# Designing an antibody Fv against a Ner DNA-binding protein

The target is the Ner winged helix-turn-helix DNA-binding domain-containing protein from Gammaproteobacteria.

Target sequence: MMQQDWQSADIIAALKKRGTLLTAVSRNAGLASSTLTNALNRRWPKGERLIAEALGIAPEQIWPSRYR

Starting heavy and light chains, each numbered sequentially: VH: QVQLVQSGAEVKKPGASVKVSCKASGYTFTSYAIHWVRQAPGQGLEWMGTIRPNNGKANYAQKFQGRVSMTRDTSTSTVYMELSSLRYEDTAVYYCARLGGSDYDENGLETTRVRDYWGQGTLVTVSS VL: QSVLTQPASVSGSPGQSITISCTGTSSDFDEGDPVSWYQQHPGKAPKLMIYEVSKRASGVSSRFSGSKSGNTASLTISGLQAEDEADYYCFSFLDGFTFVFGGGTKLTVL

Backbone model:
Amino acid sequence: MMQQDWQSADIIAALKKRGTLLTAVSRNAGLASSTLTNALNRRWPKGERLIAEALGIAPEQIWPSRYR
Amino acid sequence: QVQLVQSGAEVKKPGASVKVSCKASGYTFTSYAIHWVRQAPGQGLEWMGTIRPNNGKANYAQKFQGRVSMTRDTSTSTVYMELSSLRYEDTAVYYCARLGGSDYDENGLETTRVRDYWGQGTLVTVSS
Amino acid sequence: QSVLTQPASVSGSPGQSITISCTGTSSDFDEGDPVSWYQQHPGKAPKLMIYEVSKRASGVSSRFSGSKSGNTASLTISGLQAEDEADYYCFSFLDGFTFVFGGGTKLTVL
């Protein structure tokens, strides 16, 4: 059985548990507040790595379907 | 009103260091990275690095790695860029900027519109 | 040299449309990567025109539009006006959480 991609809600909740928000991760990296949301909606390896860094896990674990 | 106010112009000799300050006001200082961008006379824009005021971490363009240090002081809402081992080609206007952040309406309320805010620029001249 | 290549200059007449390109390699400037466009008049700080490929910044005329296909981003200015004469820079996010400006394009309005 293939691992499923995390749902956007699960990514947002995980960031919240670590005391941050997707928009905050974006702004603090020097991007516009809304920019990192694009990684939730479509493949964007650099944005995926930034979210993954904030969560402390590999991007392949969040989006297995994007890294096949 | 968002403002980024930089320290004044500097004249330095080759081999010296310069430290430019950028004081932020009108927004939550720790919520946005500050970019440093320079422009030599008659040349294009050159990105130097970012500083994350929330944790003090910085990322630098490879060209400046080893010569640049970016820091912040949250108590004064100020970021600093220090460039060492100055050369003649480091003569430029140095800008701090808050890129990609929210704009504000006529009542001072945050909007969903995006607008960058730039410091006034600091001329650094490297001369013997 | 910048990893983002722009033409050194472009020109157009009032009322015409012009396009400024910004091209990188797939490793540095992939289809999913964001791009911003900055306008700079002589003696002034740059002004953000377009972010996230195609979104206009606050107060920017609808004459300015952005797009991206493959490794090439484009800024299009329609209804060209004298005040559009300026330098234009593309700007994007790189690996290692760094950024880069393109080399810049001087737009002349004849």

All structures and binding effects described here are computed, not measured in a laboratory.

## Around target Arg27 and Lys46

Problem: Candidate 1 changes heavy Ala33 to Tyr, light Tyr51 to Leu and light Asp95 to Asn. On the target, the alanine shares a backbone hydrogen bond with Arg27 and touches Asn28, the tyrosine meets Ala32, and the aspartate pairs with Arg49. What happens?

Solution: The predicted loss is large, so the starting design remains the template, the best design so far. The binder cannot be placed reliably, and no single replacement can be blamed.

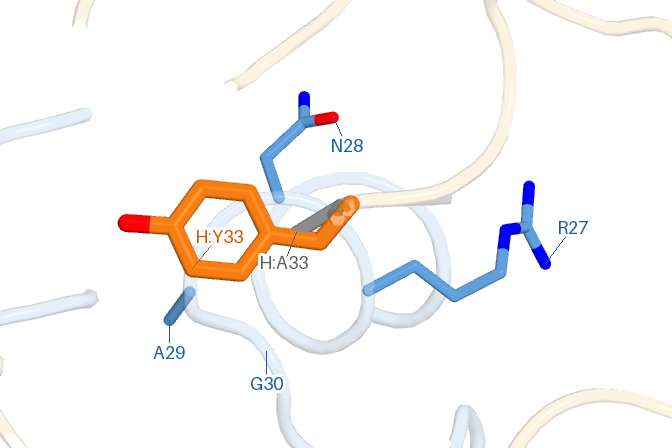
Heavy Ala33 to Tyr near target Arg27 and Asn28, with the old side chain gray, the new one orange and target residues blue. Only one of the repeated predictions is pictured each time, with dashes for its possible hydrogen bonds; the discussion ignores those that don't recur across predictions.

Problem: Candidate 2 changes heavy Leu99 to Asp and light Asp28 to Lys. The leucine grazes target Gly30 and Leu31, while light Asp28 hydrogen-bonds through its backbone to target Lys46. How do the new charges fare?

Solution: The modelled interaction gets much weaker. Both new residues only brush the target, and light positions 28 and 93 lose their bonds to its Lys46, though light Asp30 gains a salt bridge there. Charge beside a nonpolar patch, or repulsion between lysines, may be responsible.

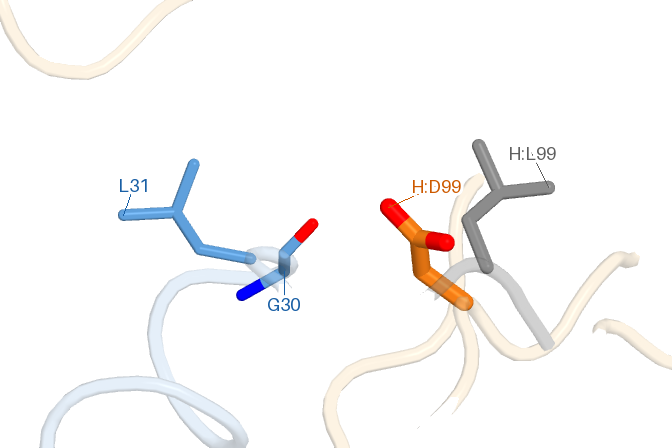
Heavy Leu99 to Asp beside target Gly30 and Leu31.

Problem: Candidate 3 changes heavy Ser31 to Trp, where the backbone hydrogen-bonds to target Arg27. What does the added bulk do?

Solution: It is predicted to be damaging. The bond survives, and others appear to target Ser33 and Trp44, so the contacts do not explain the result.

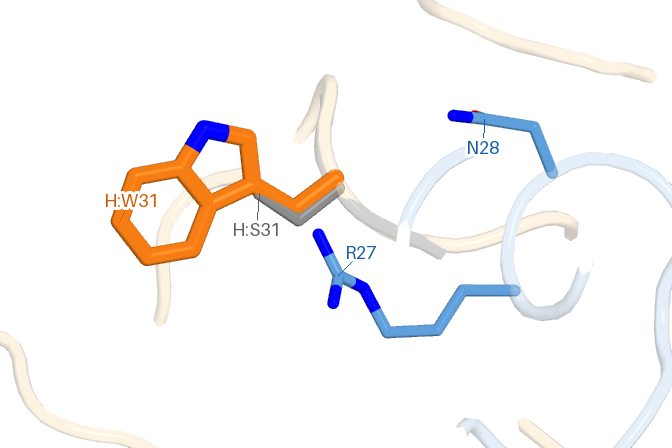
Heavy Ser31 to Trp near target Arg27 and Asn28.

Problem: Candidate 4 changes heavy Tyr32 to Ser and light Asp33 to Pro. The tyrosine rests against target Arg27; the aspartate hydrogen-bonds to target Trp44 and pairs with Lys46. What follows?

Solution: This is expected to be a far weaker binder, with no dependable placement. Serine lacks the ring's packing surface and proline has no charge, so either could contribute.

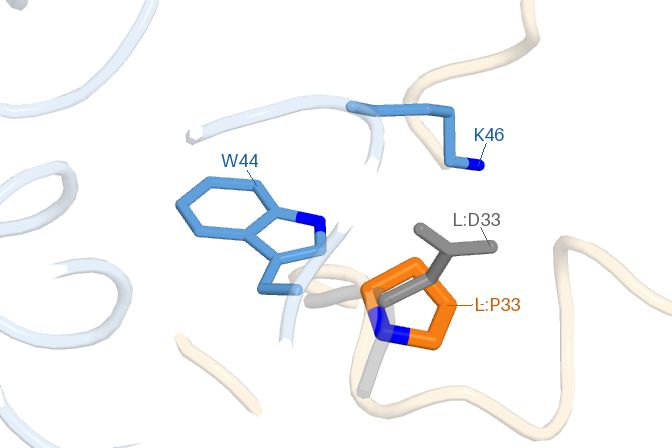
Light Asp33 to Pro beside target Trp44 and Lys46.

## Around target Leu31 and Trp44

Problem: Candidate 5 changes light Leu94 to Gly in CDR-L3, where the leucine only skims target Lys46. Does removing the side chain matter?

Solution: It brings a predicted gain and becomes the template. Glycine also makes little contact, but neighboring light Phe93 now reaches target Leu50, perhaps because the loop settles differently.

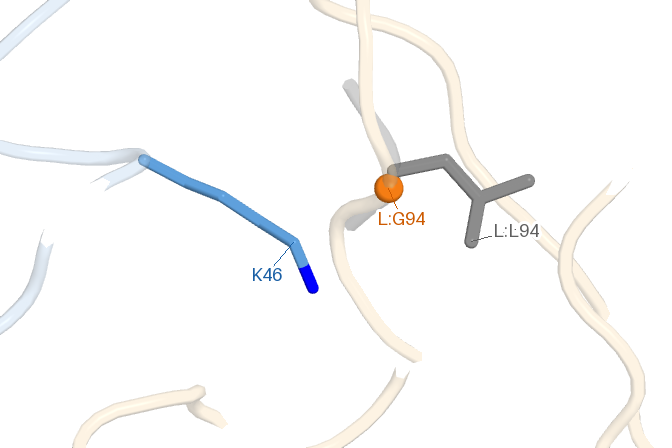
Light Leu94 to Gly near target Lys46.

Problem: Candidate 6 changes heavy Gly100 to Leu and light Phe93 to Leu. The glycine, in CDR-H3, grazes target Leu31, Ala32 and Ser33; the phenylalanine contacts target Leu31, Trp44, Lys46 and Leu50. How does the pair fare?

Solution: The modelled interaction gets stronger, and both replacements join the template. Heavy Leu100 nestles against target Leu31, while light Leu93 gives up target Leu50 but makes a backbone bond to Lys46. Added nonpolar packing may outweigh a lost salt bridge to target Arg49, though neither replacement is tested alone.

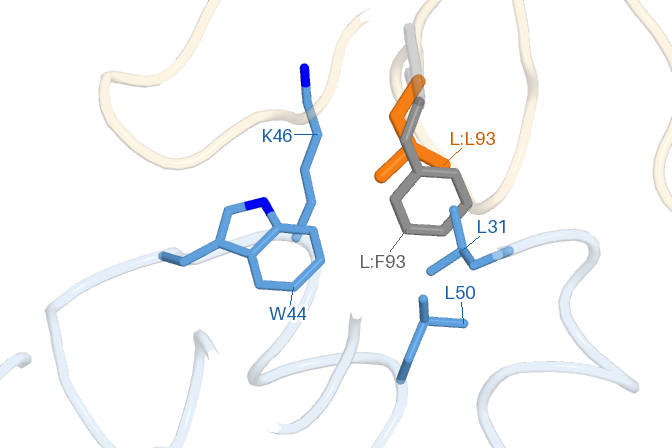
Light Phe93 to Leu among target Leu31, Trp44, Lys46 and Leu50.

Problem: Candidate 7 changes light Pro34 to Leu in CDR-L1. The proline lies against target Thr35 and Trp44. What is the effect?

Solution: This is expected to be a weaker binder. Leucine trades target Thr35 for Leu31, and light Asp33 loses its hold on target Trp44 and Lys46. Light Ser27 and Asp30 step in, but may compensate poorly.

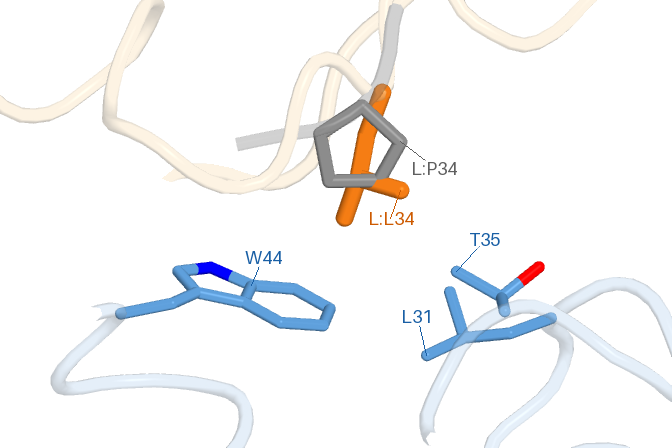
Light Pro34 to Leu with target Leu31, Thr35 and Trp44.

## CDR-H2, CDR-H3 and the light-chain loops

Problem: Candidate 8 changes heavy Asn54 to Arg and heavy Leu100 to Tyr. The old residues touch target Asn28 and Leu31, respectively. How do larger ones compare?

Solution: They give a predicted loss. Tyrosine spreads over target Gly30, Leu31 and Ala32, but arginine scarcely reaches target Gly19 and Asn28. Looser packing at Asn28 may be the cost, though the two effects cannot be separated.

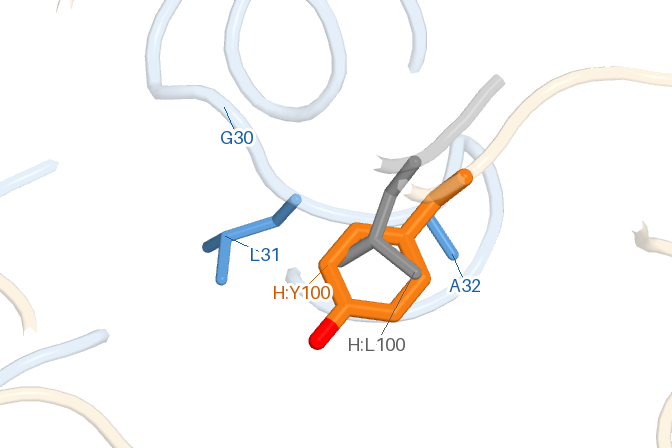
Heavy Leu100 to Tyr beside target Gly30, Leu31 and Ala32.

Problem: Candidate 9 changes heavy Asn107 to Phe, at a CDR-H3 position without lasting target contact. What happens?

Solution: It is predicted to be tolerated, and the template stays. Phenylalanine finds no steady partner either, which probably explains the similar result.

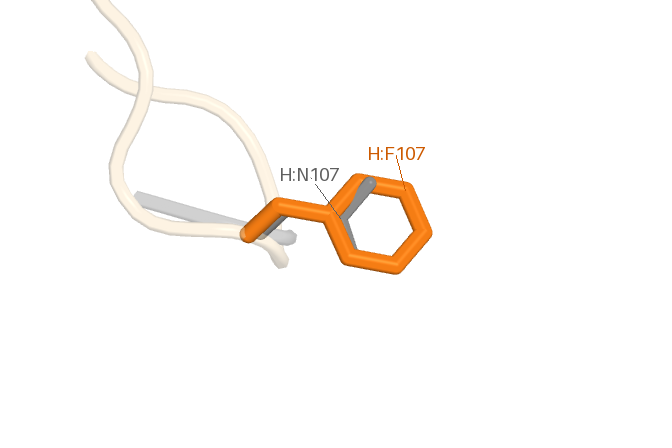
Heavy Asn107 to Phe, with no target residue close enough to draw.

Problem: Candidate 10 changes heavy Arg52 to Ser and light Phe97 to Ile. The arginine touches target Asn28 and forms a salt bridge with Glu53; the phenylalanine covers target Arg49, Leu50 and Glu53. How do smaller residues compare?

Solution: The modelled interaction gets weaker. Serine hydrogen-bonds to target Asn28, and isoleucine retains only target Leu50. The missing salt bridge and reduced coverage of this helix are plausible causes.

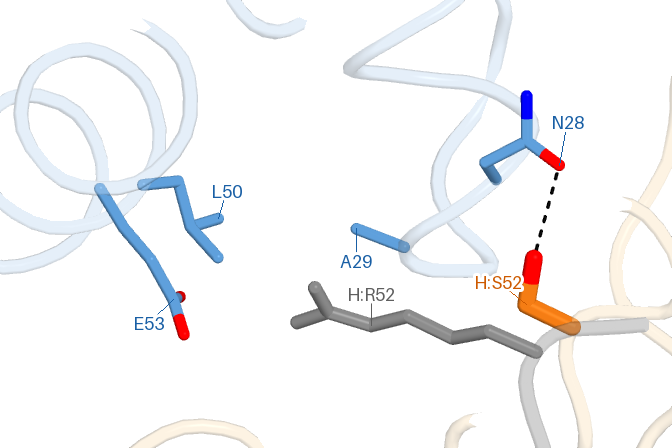
Heavy Arg52 to Ser near target Asn28 and Glu53.

Problem: Candidate 11 changes heavy Leu100 to Phe and light Asp28 to Tyr. The leucine meets target Leu31, and the aspartate's backbone bonds to target Lys46. What do the rings do?

Solution: Predicted binding is about the same, so neither is kept. Phenylalanine adds contact with target Ala32, while light positions 28 and 93 lose their bonds to target Lys46. These effects may cancel.

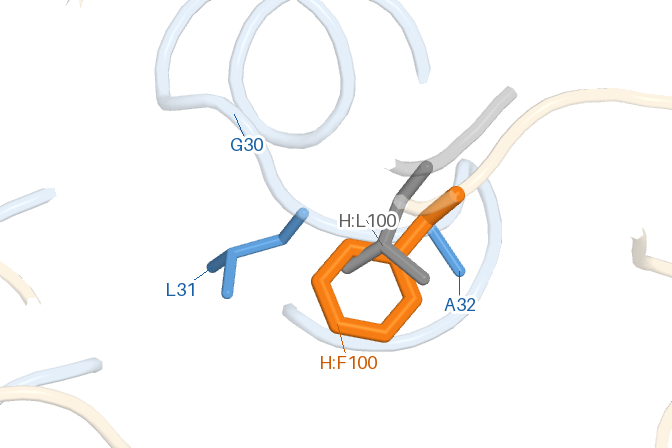
Heavy Leu100 to Phe beside target Gly30, Leu31 and Ala32.

Problem: Candidate 12 changes heavy Arg52 to Tyr and light Phe97 to Tyr. On the target, both old residues meet Glu53, with arginine also touching Asn28 and phenylalanine touching Arg49 and Leu50. What results?

Solution: The pair is predicted to be severely damaging, and the modelled arrangement is too uncertain to interpret. As in candidate 10, removing the positive partner of target Glu53 may contribute.

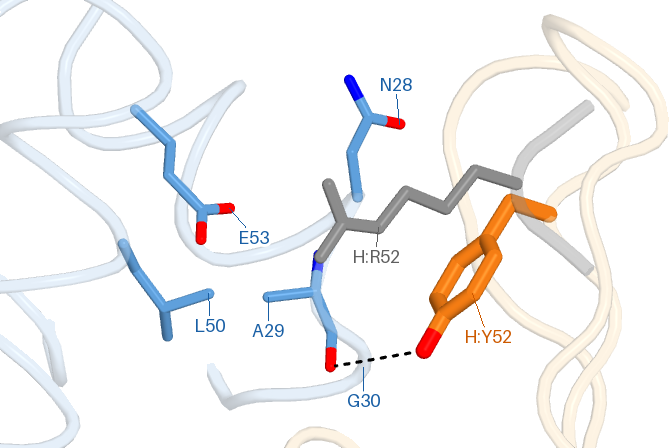
Heavy Arg52 to Tyr near target Asn28, Leu50 and Glu53.

## The Trp44 and Lys46 patch of the target

Problem: Candidate 13 changes light Asp28 to Asn, where the backbone bonds to target Lys46. Does the charge matter?

Solution: The modelled interaction is essentially unchanged, and the template stays. Asparagine keeps the bond, suggesting that the charge is dispensable.

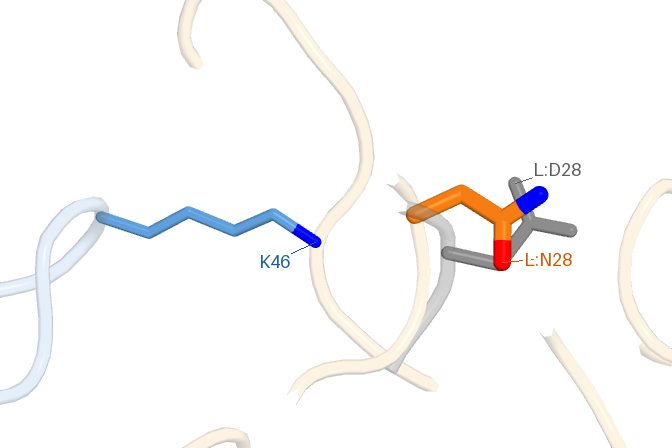
Light Asp28 to Asn beside target Lys46.

Problem: Candidate 14 combines heavy Asn107 to Phe, light Asp28 to Asn and light Pro34 to Leu. The first site lacks steady contact, the second bonds to target Lys46, and the third touches target Thr35 and Trp44. How do they behave together?

Solution: The combination is predicted to be advantageous and becomes the template, although none helps alone. Heavy Phe107 remains unengaged, light Asn28 keeps its bond, and light Leu34 lies against target Asn38 and Trp44. Light Gly32 bonds to target Arg42 and light Asp95 regains target Arg49, while light Leu93 loses some contact. Unlike in candidate 7, light Asp33 holds on, so the leucine's effect may depend on the surrounding loop.

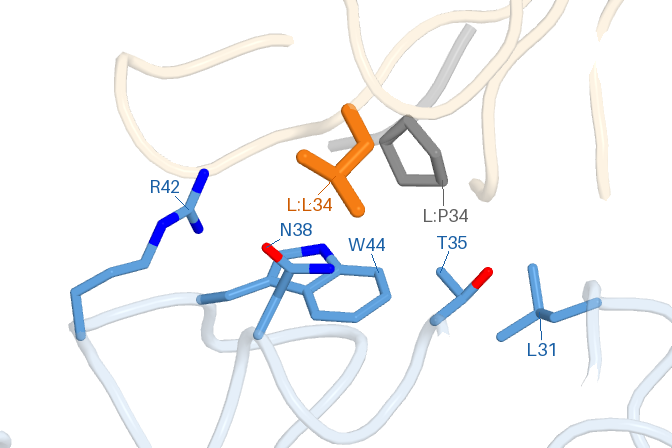
Light Pro34 to Leu with target Thr35, Asn38, Arg42 and Trp44.

Problem: Candidate 15 changes heavy Leu100 to Ile, light Asp33 to Thr and light Leu93 to Met. The heavy leucine covers target Leu31 and Ala32; both light residues engage target Trp44 and Lys46. What follows?

Solution: This is expected to be a much weaker binder. Isoleucine keeps the same partners, methionine shifts from target Trp44 to Leu50, and threonine makes only faint contact. Salt bridges to target Arg43, Lys46 and Arg49 disappear, a likely source of the loss.

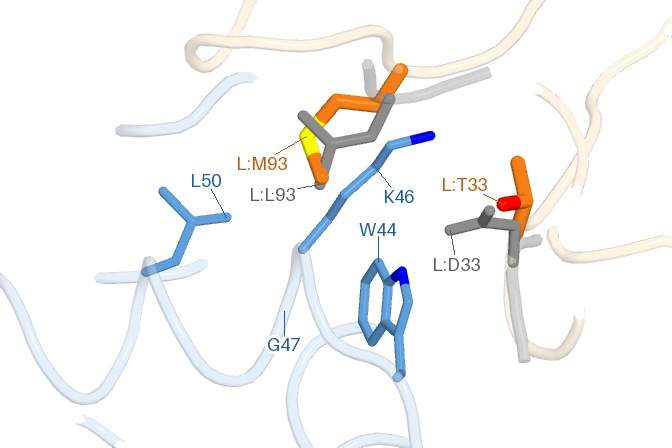
Light Leu93 to Met and light Asp33 to Thr near target Trp44, Lys46 and Leu50.

Problem: Candidate 16 changes heavy His35 to Asp, light Leu93 to Phe and light Gly94 to Phe. On the target, histidine bonds to the Gly30 backbone, leucine contacts Trp44 and Lys46, and glycine skims Lys46. What is the outcome?

Solution: There is a large predicted loss. Light Phe93 meets target Leu31, Lys46 and Leu50, while light Phe94 adds little. Heavy Asp35 has no steady contact, and other heavy-chain links to target Arg27, Asn28 and Glu53 vanish. The histidine may help seat that chain, but its role is not isolated.

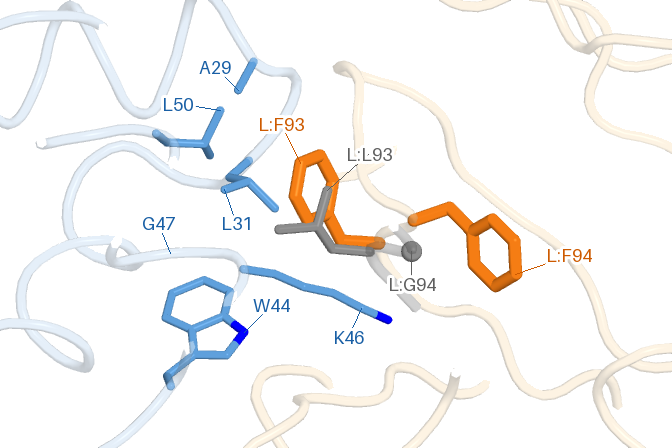
Light Leu93 to Phe and light Gly94 to Phe near target Leu31, Trp44, Lys46 and Leu50.

## The whole interface

Candidate 14 is the best overall and is expected to be a far stronger binder than the start. It carries heavy Leu100 and Phe107, with light Asn28, Leu34, Leu93 and Gly94.

Final sequences: VH: QVQLVQSGAEVKKPGASVKVSCKASGYTFTSYAIHWVRQAPGQGLEWMGTIRPNNGKANYAQKFQGRVSMTRDTSTSTVYMELSSLRYEDTAVYYCARLLGSDYDEFGLETTRVRDYWGQGTLVTVSS VL: QSVLTQPASVSGSPGQSITISCTGTSSNFDEGDLVSWYQQHPGKAPKLMIYEVSKRASGVSSRFSGSKSGNTASLTISGLQAEDEADYYCFSLGDGFTFVFGGGTKLTVL

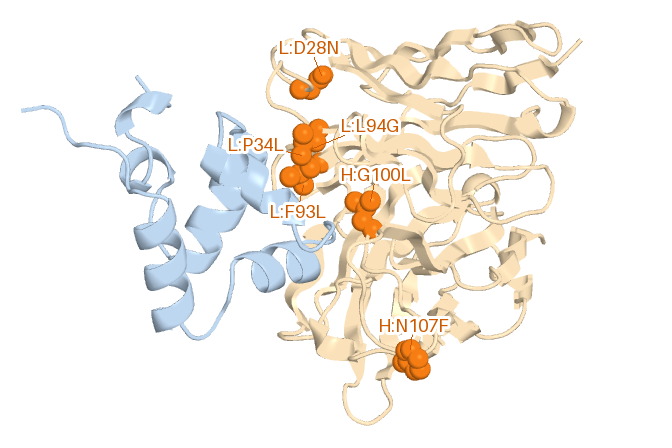
The final complex, with the target pale blue, the binder pale orange and side chains that differ from the start as orange spheres.

The predictions favor acidic residues at light 30, 33 and 95, facing target Arg43, Lys46 and Arg49, and basic residues at heavy 52 and 57, facing target Glu53. They also favor nonpolar packing: leucine or perhaps phenylalanine at heavy 100 over target Leu31, light Leu93 against target Trp44, and light Phe97 along the target's Leu50 helix. Heavy Tyr32, Ala33 and His35 hold the target stretch from Arg27 to Gly30. Glycine suits light 94, whereas leucine at light 34 is favored only with its accompanying replacements.

The predictions argue against tryptophan at heavy 31. Less certainly, because the replacements come in groups, they disfavor bulk at heavy 33, acids at heavy 35 or 99, and giving up heavy Arg52, light Asp33 or light Phe97.